# Side-chain preferences of a minibinder for an ArsR family transcriptional regulator

Target, a bacterial ArsR family transcriptional regulator: MNDQCCQIFHALGDKTRLKILELLKEKEICVTDICTHFDMTQPSISHHLDILKRAGLVSSEKRGREVYYTFKKDILVECCGKQFSVFDLALKPK

Starting design, a 65-residue minibinder: MSLEDLENMIEALTIVAAQGKEEVYKKVKKLLKENKDNPEKLIKIFKKVLEAAIEDDPEKILEID

The predicted pose of the binder on its target:
């Protein structure tokens, strides 16, 4: 089963990645600023960002010397809407 | 999908739905702790948080019993 929602579930299975999304809730942030909120190395944070990006939950843009990340909220909401429809059908017999 | 996956999705959706309101985050964390082994309730919570995110209405989350 190789769909985007499976990748999203995996990406959301880590507290660091959930905190990264929380930091991105209101505005795009560069990787350097994201790192200031963690006691972790920049390569470690970049690894988490790559997982989120592969799942489609974030996008990135290079601006000068920095790479900025944006939370793709619509992708998450769409995935959750699809997943709720599956739950609703499973709970309501024909 | 596991109950843990459902809880993680609820937490992530809350980031979208809460619009920065700390009381909404606290309400969701309490609801998840209270219902961690109750999939029917967790699905109801998921629906309400999803509705709040779609409608831009974080107050819907504060109304959950």
């Amino acid at each position: 089963m190789n769909d985007q929602c499976c990748q999203i579930f995996h990406a959301l299975g880590d507290k660091t990645r959930l905190k990264i999304l929380e930091l991105l809730k209101e505005k795009e942030i560069c990787v350097t600023d994201i790192c200031t909120h963690f006691d972790m190395t920049q390569p470690s944070i970049s690894h988490h960002l790559d997982i989120l990006k592969r799942a489609g939950l974030v996008s990135s843009e290079k601006r000068g010397r920095e790479v900025y990340y944006t939370f793709k909220k619509d992708i998450l909401v769409e995935c959750c809407g699809k997943q709720f429809s599956v739950f609703d059908l499973a709970l309501k017999p024909k | 999908m596991s109950l843990e996956d459902l809880e993680n999705m609820i937490e992530a959706l809350t980031i979208v739905a809460a619009q920065g309101k700390e009381e909404v985050y606290k309400k969701v964390k309490k609801l998840l702790k209270e219902n961690k082994d109750n999939p029917e309730k967790l699905i109801k919570i998921f629906k309400k948080v999803l509705e709040a995110a779609i409608e831009d209405d974080p107050e819907k989350i504060l109304e959950i019993d």

The site was a largely helical, hydrophobic surface. Helix 1 of the binder ran from target Phe9 and Leu12 towards Leu21, Phe71 and Lys73, while helix 3 lay along target Val77, Cys80, Phe84, Phe87 and Leu91. All structures and effects on binding described here were computed predictions, not measurements. Each mutant was made from, and compared with, the best design at that point, termed the template.

## The contact faces of helices 1 and 3

Applied to the starting design, D5W, N8L, A12Y and I15H were predicted to disfavor binding strongly. The mutant could not be placed reliably on the target. Binder Ala12 had sat against target Leu12 and Leu76, where tyrosine may have been too bulky. Leucine at position 8 also lacked the amide of Asn8, which had hydrogen-bonded to the backbone of target Leu12.

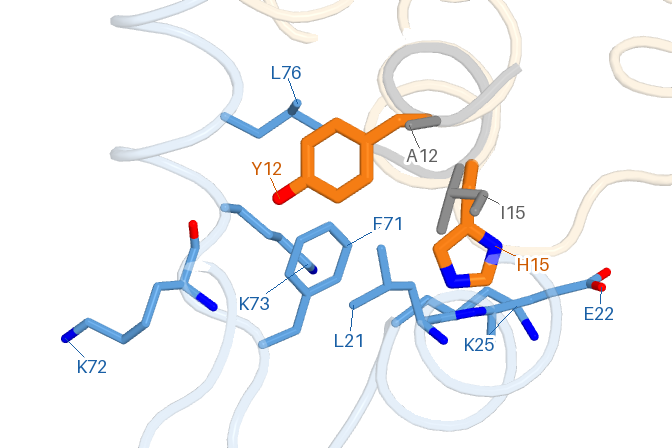
A12Y and I15H overlaid on the earlier pose near target Leu21, Glu22, Phe71 and Leu76, with old side chains gray, new ones orange and target residues blue. Throughout, dashed lines are the polar contacts of just the one model drawn; only those that persist from model to model count as bonds in the text.

When F46L and A53M were made, predicted binding went down sharply. Binder Phe46 had spanned target Cys80, Phe84 and Phe87, whereas the smaller leucine reached only Phe84. Met53 settled against target Val77, but binder Leu13 lost its contacts with target Leu76 and Val77. The aromatic ring plausibly covered a surface that leucine could not.

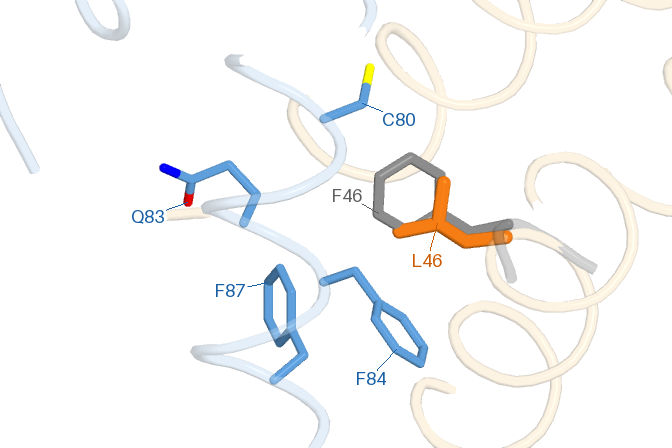
F46L beside target Cys80, Phe84 and Phe87.

The expected effect of L13F and I15K on affinity was highly detrimental, and no dependable binding mode emerged. In the binder, Leu13 had rested on target Leu76, Val77 and Cys80, and Ile15 on target Leu21 and Glu22. A rigid ring at the first position or a charge at the second could have disrupted this packing.

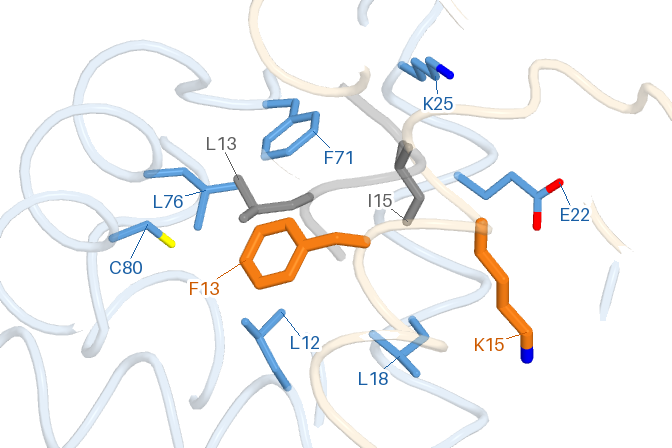
L13F and I15K with target Glu22, Lys25, Leu76 and Cys80.

With N8E, E11F, K26E and E63K introduced, the predicted verdict was impairment. Binder Glu8 touched target Gly13 in place of the hydrogen bond to target Leu12, and Phe11 failed to keep the contact of Glu11 with target Leu18. The charge reversals lay outside the interface, so the helix 1 changes seemed the likelier cause.

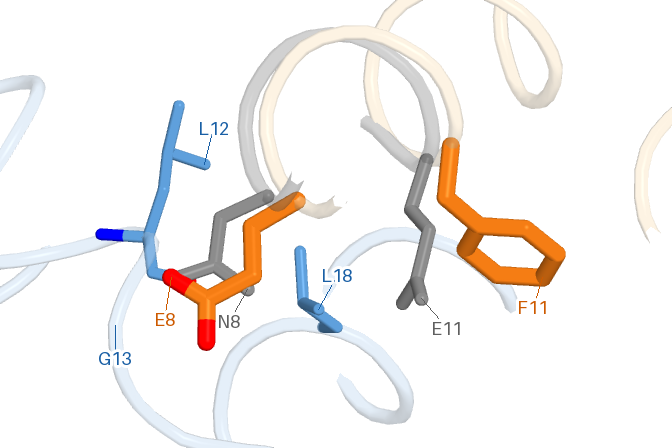
N8E and E11F near target Leu12, Gly13 and Leu18.

Applied to the template, L6I and L13I disfavored binding in the prediction. Binder position 6 still met target Phe87, and position 13 still met target Leu76, Val77 and Cys80. The contacts thus offered no explanation, although β-branched isoleucine is generally less suited to a helix than leucine.

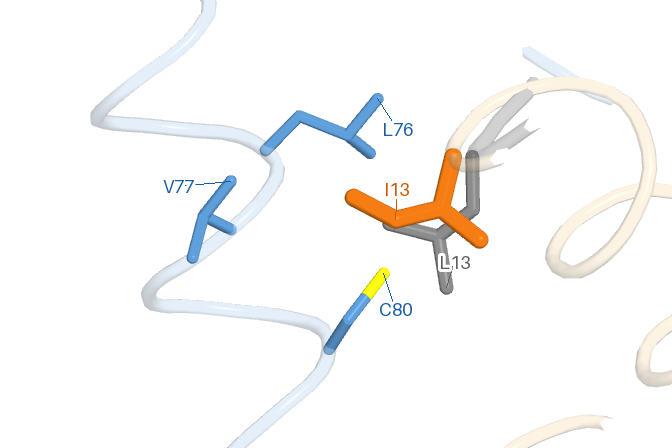
L13I against target Leu76, Val77 and Cys80.

## The rim and the surface around target Phe87

When E7I and Y25T were made, predicted binding went up, and this mutant became the template. Neither new side chain held a stable contact, and binder Tyr25 had only grazed target Glu22 and Lys25. Binder Leu50 gained target Gly81 and Phe84, while Leu13 lost target Leu76 and Ile54 loosened from target Val77. The same Leu50 contacts had appeared in the mutant containing E11F, so the source of the benefit remained unclear.

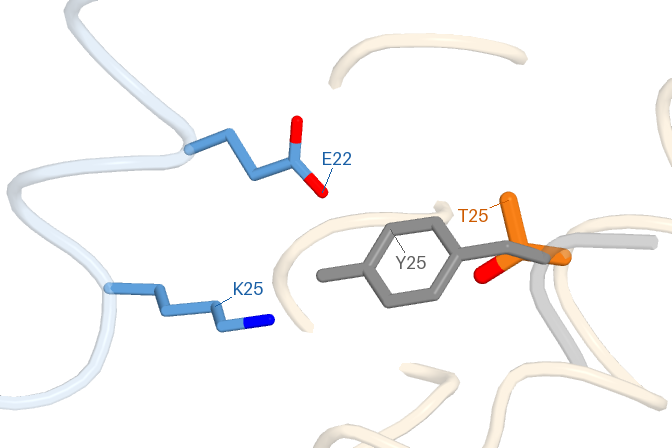
Y25T near target Glu22 and Lys25.

No appreciable effect on affinity was expected from D5S, L6M, K47S and I54E, and the template was retained. Binder Ser5 gave up the contact of Asp5 with target Phe9, while Met6 lay more closely on target Phe87. Ser47 still met target Phe84, and Glu54 only brushed target Val77, as isoleucine had. These positions appeared tolerant, unless opposing effects had cancelled.

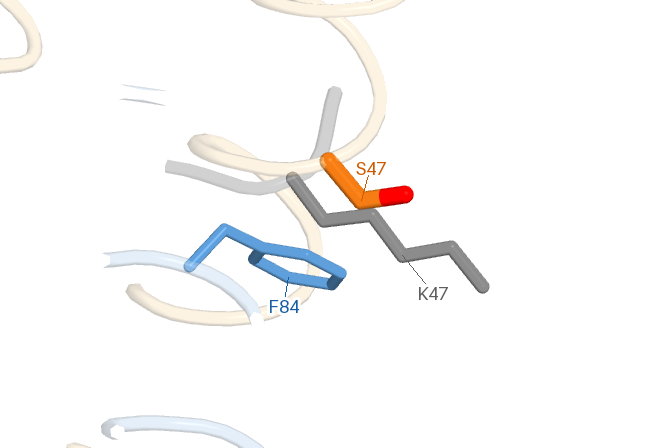
K47S beside target Phe84.

For M1P, A12G, K36E and I43V, the computed verdict was impairment. Binder Pro1 kept target Phe87 but exchanged Phe9 and Gln83 for the target's Met1 and Val86. Val43 lost target Phe87 while gaining Phe84 and Asp88, and Glu36 stayed clear of the interface. Gly12 scarcely reached target Leu12 and Leu76, suggesting that the alanine methyl group had been useful filling.

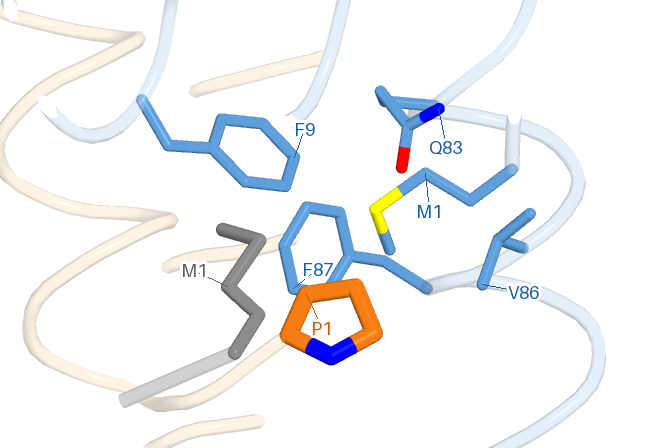
M1P with target Met1, Phe9, Gln83, Val86 and Phe87.

Applied to the template, M1P, D5N, L6M and I43L were predicted to favor binding, and all were carried forward. Binder Leu43 added target Phe84 and Asp88 to the Phe87 and Leu91 contacts of isoleucine. Met6 and Pro1 both lay on target Phe87, Asn5 kept target Phe9, and binder Pro39 now reached target Leu91. Fuller coverage of this hydrophobic patch was a plausible cause, though no mutation was tested alone.

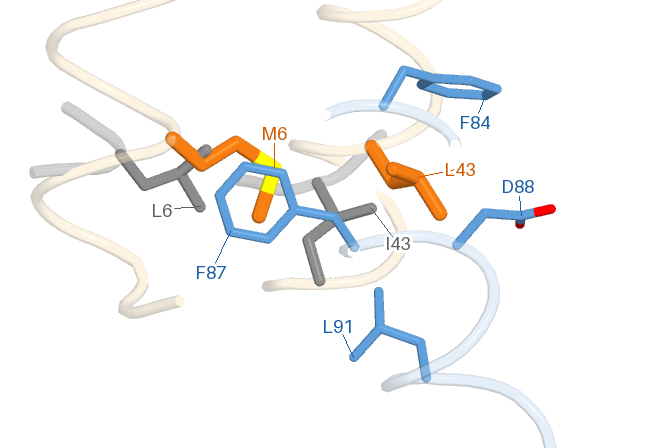
I43L and L6M against target Phe84, Phe87, Asp88 and Leu91.

When N8D and K48I were made, predicted binding stayed about level, and neither was adopted. Binder Asp8, similar in shape to asparagine, preserved the contact with target Leu12; the earlier hydrogen bond was already absent from this template. Position 48 had no lasting contact with either side chain.

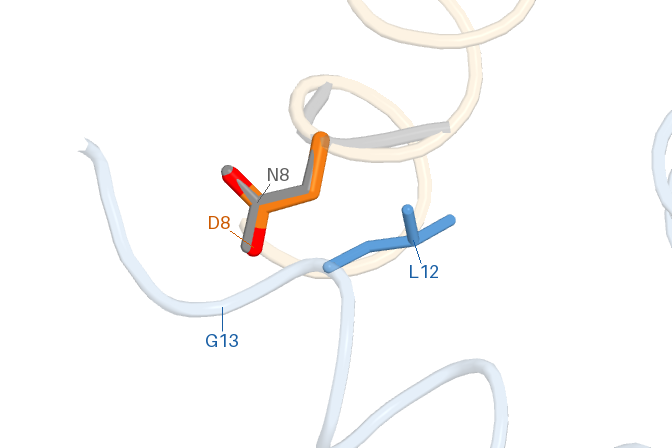
N8D beside target Leu12 and Gly13.

## The central patch and its flanks

The expected effect of S2A, L13Y, E40D and L50I on affinity was severely detrimental. Binder Tyr13 hydrogen-bonded to the backbone of target Leu76 and Cys80 but lost the contact of leucine with Val77. Ile50 no longer reached target Gly81, and positions 2 and 40 remained marginal. The new hydrogen bonds apparently did not compensate for disturbed packing.

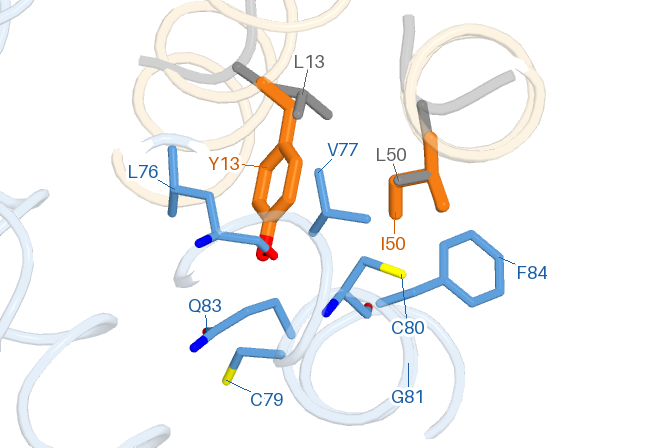
L13Y and L50I around target Leu76, Val77, Cys80, Gly81 and Phe84.

With A12G, I15Q, E40H and A53F, the predicted verdict was major impairment, and the binder adopted a different pose. Gly12 lost target Leu12 and Leu76, and Gln15 lost target Leu21 and Glu22. Binder Phe53 instead lay against target Leu21, Glu22, Lys25 and Phe71, while His40 hydrogen-bonded to target Asp88. These contacts belonged to the altered pose and probably replaced, rather than reinforced, the original interface.

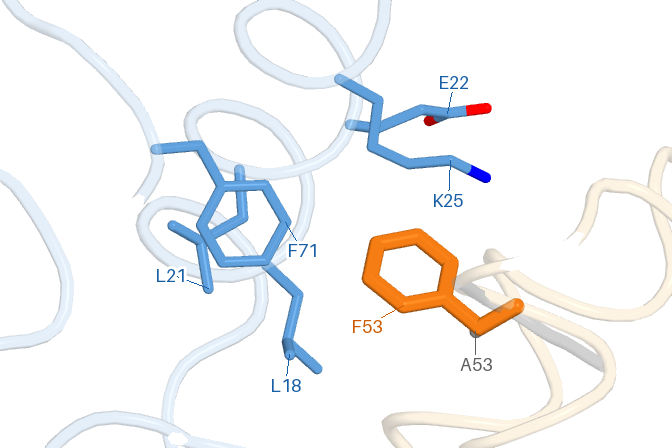
A53F near target Leu21, Glu22, Lys25 and Phe71, with the old binder overlaid on the new pose.

Applied to the template, P1E, L13K, G20V and L43Q were predicted to disfavor binding heavily, leaving no credible model of the complex. Binder Leu13 had contacted target Val77 and Cys80, and Leu43 the patch formed by target Phe84, Phe87 and Leu91. Burying charged or polar groups there would presumably have been costly, although the changes at Pro1 and the loop residue Gly20 could also have contributed.

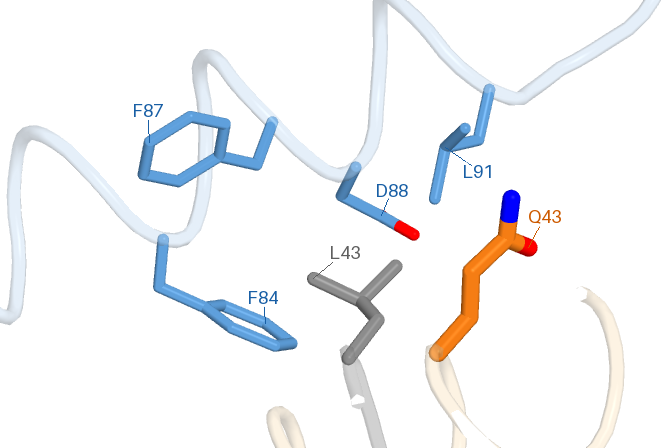
L43Q overlaid on the earlier pose beside target Phe84, Phe87, Asp88 and Leu91.

When N8D was paired with K26Q, computed binding was essentially unchanged, and the template stood. Binder Asp8 again kept target Leu12, position 26 stayed off the interface, and binder Ile15 gained target Lys25. Asparagine and aspartate therefore seemed interchangeable at position 8 in this template.

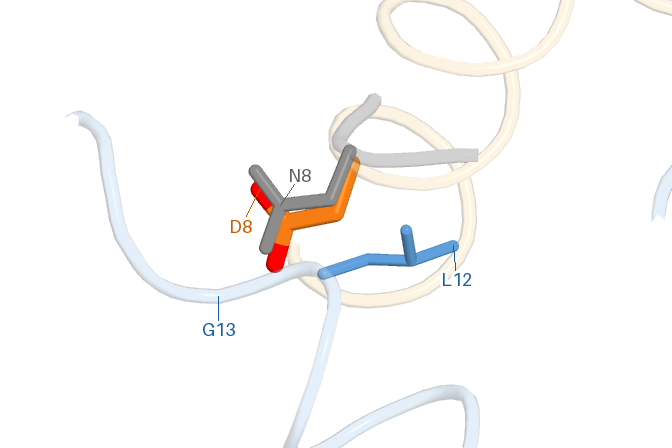
N8D near target Leu12 and Gly13.

The modelled effect of S2G, A12V, L13S and F46Y on affinity was strongly detrimental. Binder Val12 retained the partners of alanine and position 2 remained peripheral, but the short, polar Ser13 lost target Val77. Tyr46 kept its aromatic packing and hydrogen-bonded to the backbone of target Cys80 and Phe84. As with Tyr13, added hydrogen bonds did not appear to offset the other changes.

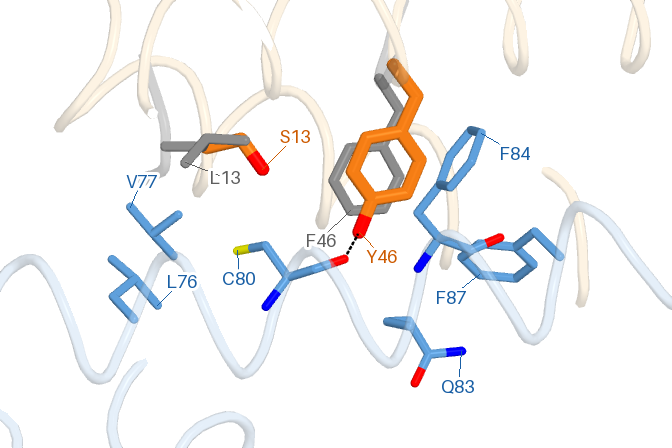
F46Y and L13S with target Val77, Cys80, Phe84 and Phe87.

For N5E, N8D, N38D and L50K, the predicted verdict was severe impairment. Binder Leu50 had covered target Cys80, Gly81 and Phe84, whereas lysine only skimmed Phe84. Glu5 kept target Phe9, Asp8 slipped from target Leu12, and Asp38 made no stable contact. Since N8D had been tolerated before, a charge on this nonpolar surface at position 50 was the leading suspect.

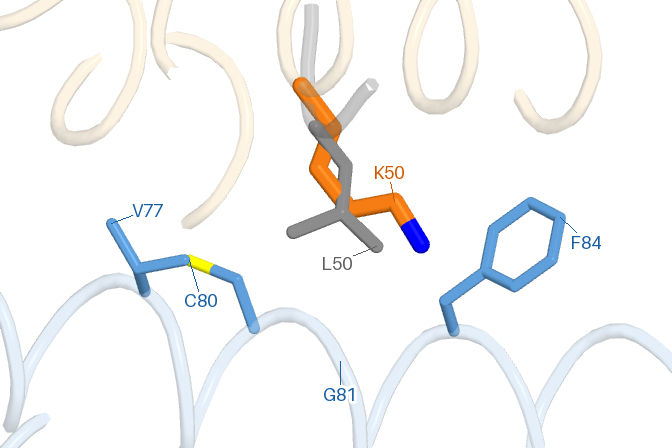
L50K beside target Val77, Cys80, Gly81 and Phe84.

## Contacts along helix 1

Applied to the template, M6E and V16I were predicted to favor binding, and both were carried forward. Binder Glu6 stayed against target Phe87 and added a hydrogen bond to target Gln83. Ile16, one methylene larger than valine, kept target Phe71 and Lys73 and extended to Leu76. Binder Leu3 and Pro39 also gained target Phe87 as Pro1 lost it. Either mutation could have supplied the benefit.

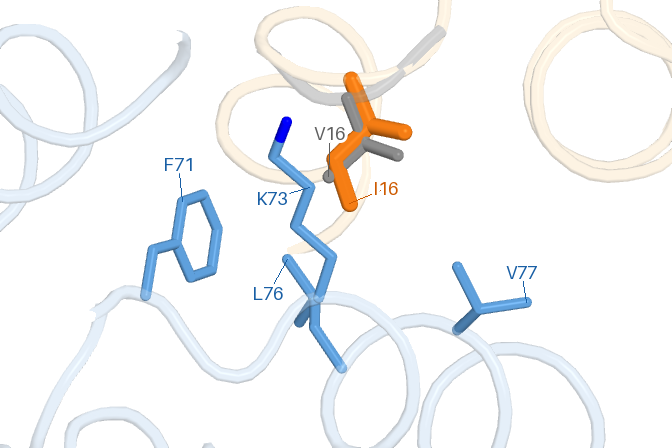
V16I against target Phe71, Lys73, Leu76 and Val77.

When E11R and E40K were made, predicted binding went down. Binder Arg11 lay more closely on target Leu18 than glutamate had, and Lys40 remained at the fringe of target Leu91. However, the hydrogen bond from binder Glu6 to target Gln83 disappeared, as did the contacts of Leu3 and Pro39 with target Phe87. The charge reversals may have subtly shifted the binder.

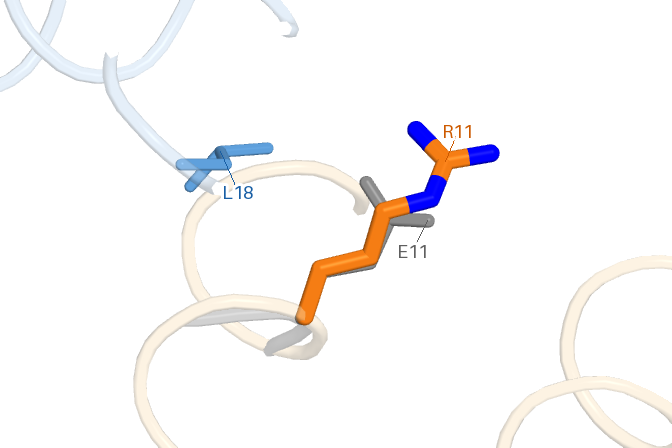
E11R beside target Leu18.

The expected effect of I16V and D37N on affinity was detrimental. Restoring valine to the binder removed the contact with target Leu76, and the hydrogen bond from Glu6 to target Gln83 was also lost. Because position 37 lay outside the interface, the result suggested that Ile16 had contributed to the earlier gain, although D37N could not be excluded.

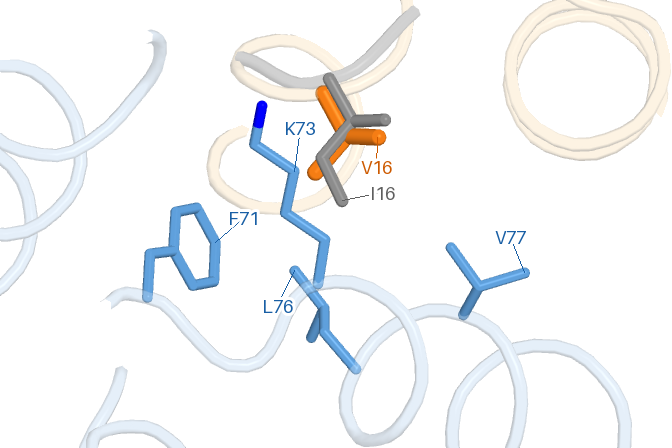
I16V against target Phe71, Lys73, Leu76 and Val77.

## What the target wants from a binder

The best design was the mutant that introduced M6E and V16I. It differed from the starting design by M1P, D5N, L6E, E7I, V16I, Y25T and I43L, and was predicted to bind far better, through a confidently modelled interface.

Final design: PSLENEINMIEALTIIAAQGKEEVTKKVKKLLKENKDNPEKLLKIFKKVLEAAIEDDPEKILEID

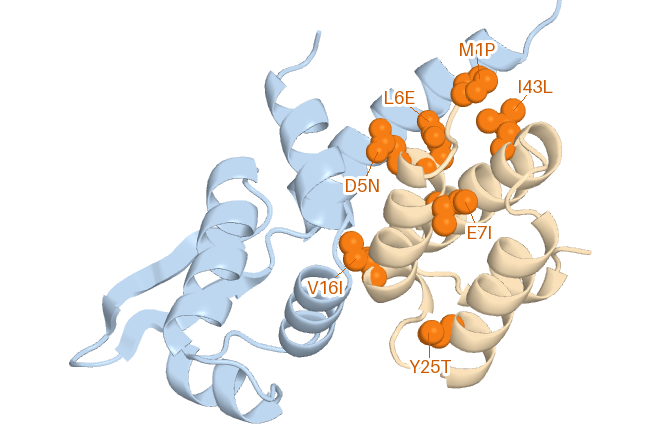
The whole final complex, with the target pale blue, the binder pale orange and side chains that differ from the start shown as orange spheres.

The predictions favored closely fitted hydrophobic side chains on both helices, although these preferences were inferred from combined mutations. On binder helix 1, they favored a small alanine at position 12 against target Leu12 and Leu76, and leucine at 13 against target Val77 and Cys80. Isoleucine suited position 15, beside target Leu21, and position 16, beside target Phe71, Lys73 and Leu76. Binder Met9, never varied, bridged target Phe9 and Cys80. On helix 3, they favored leucine at 43, phenylalanine at 46 and leucine at 50, together covering the target from Cys80 through Phe84 and Phe87 to Leu91.

Polar residues fitted at the rim, where binder Glu6 reached target Gln83 and positions 5, 8, 47 and 54 accepted some polar substitutions. The predictions argued against resizing binder Ala12, Leu13 or Phe46, enlarging Ala53, or replacing Glu11. They also disfavored charged or polar side chains at positions 13, 15, 43 and 50, and hydrogen bonds gained at the expense of hydrophobic packing.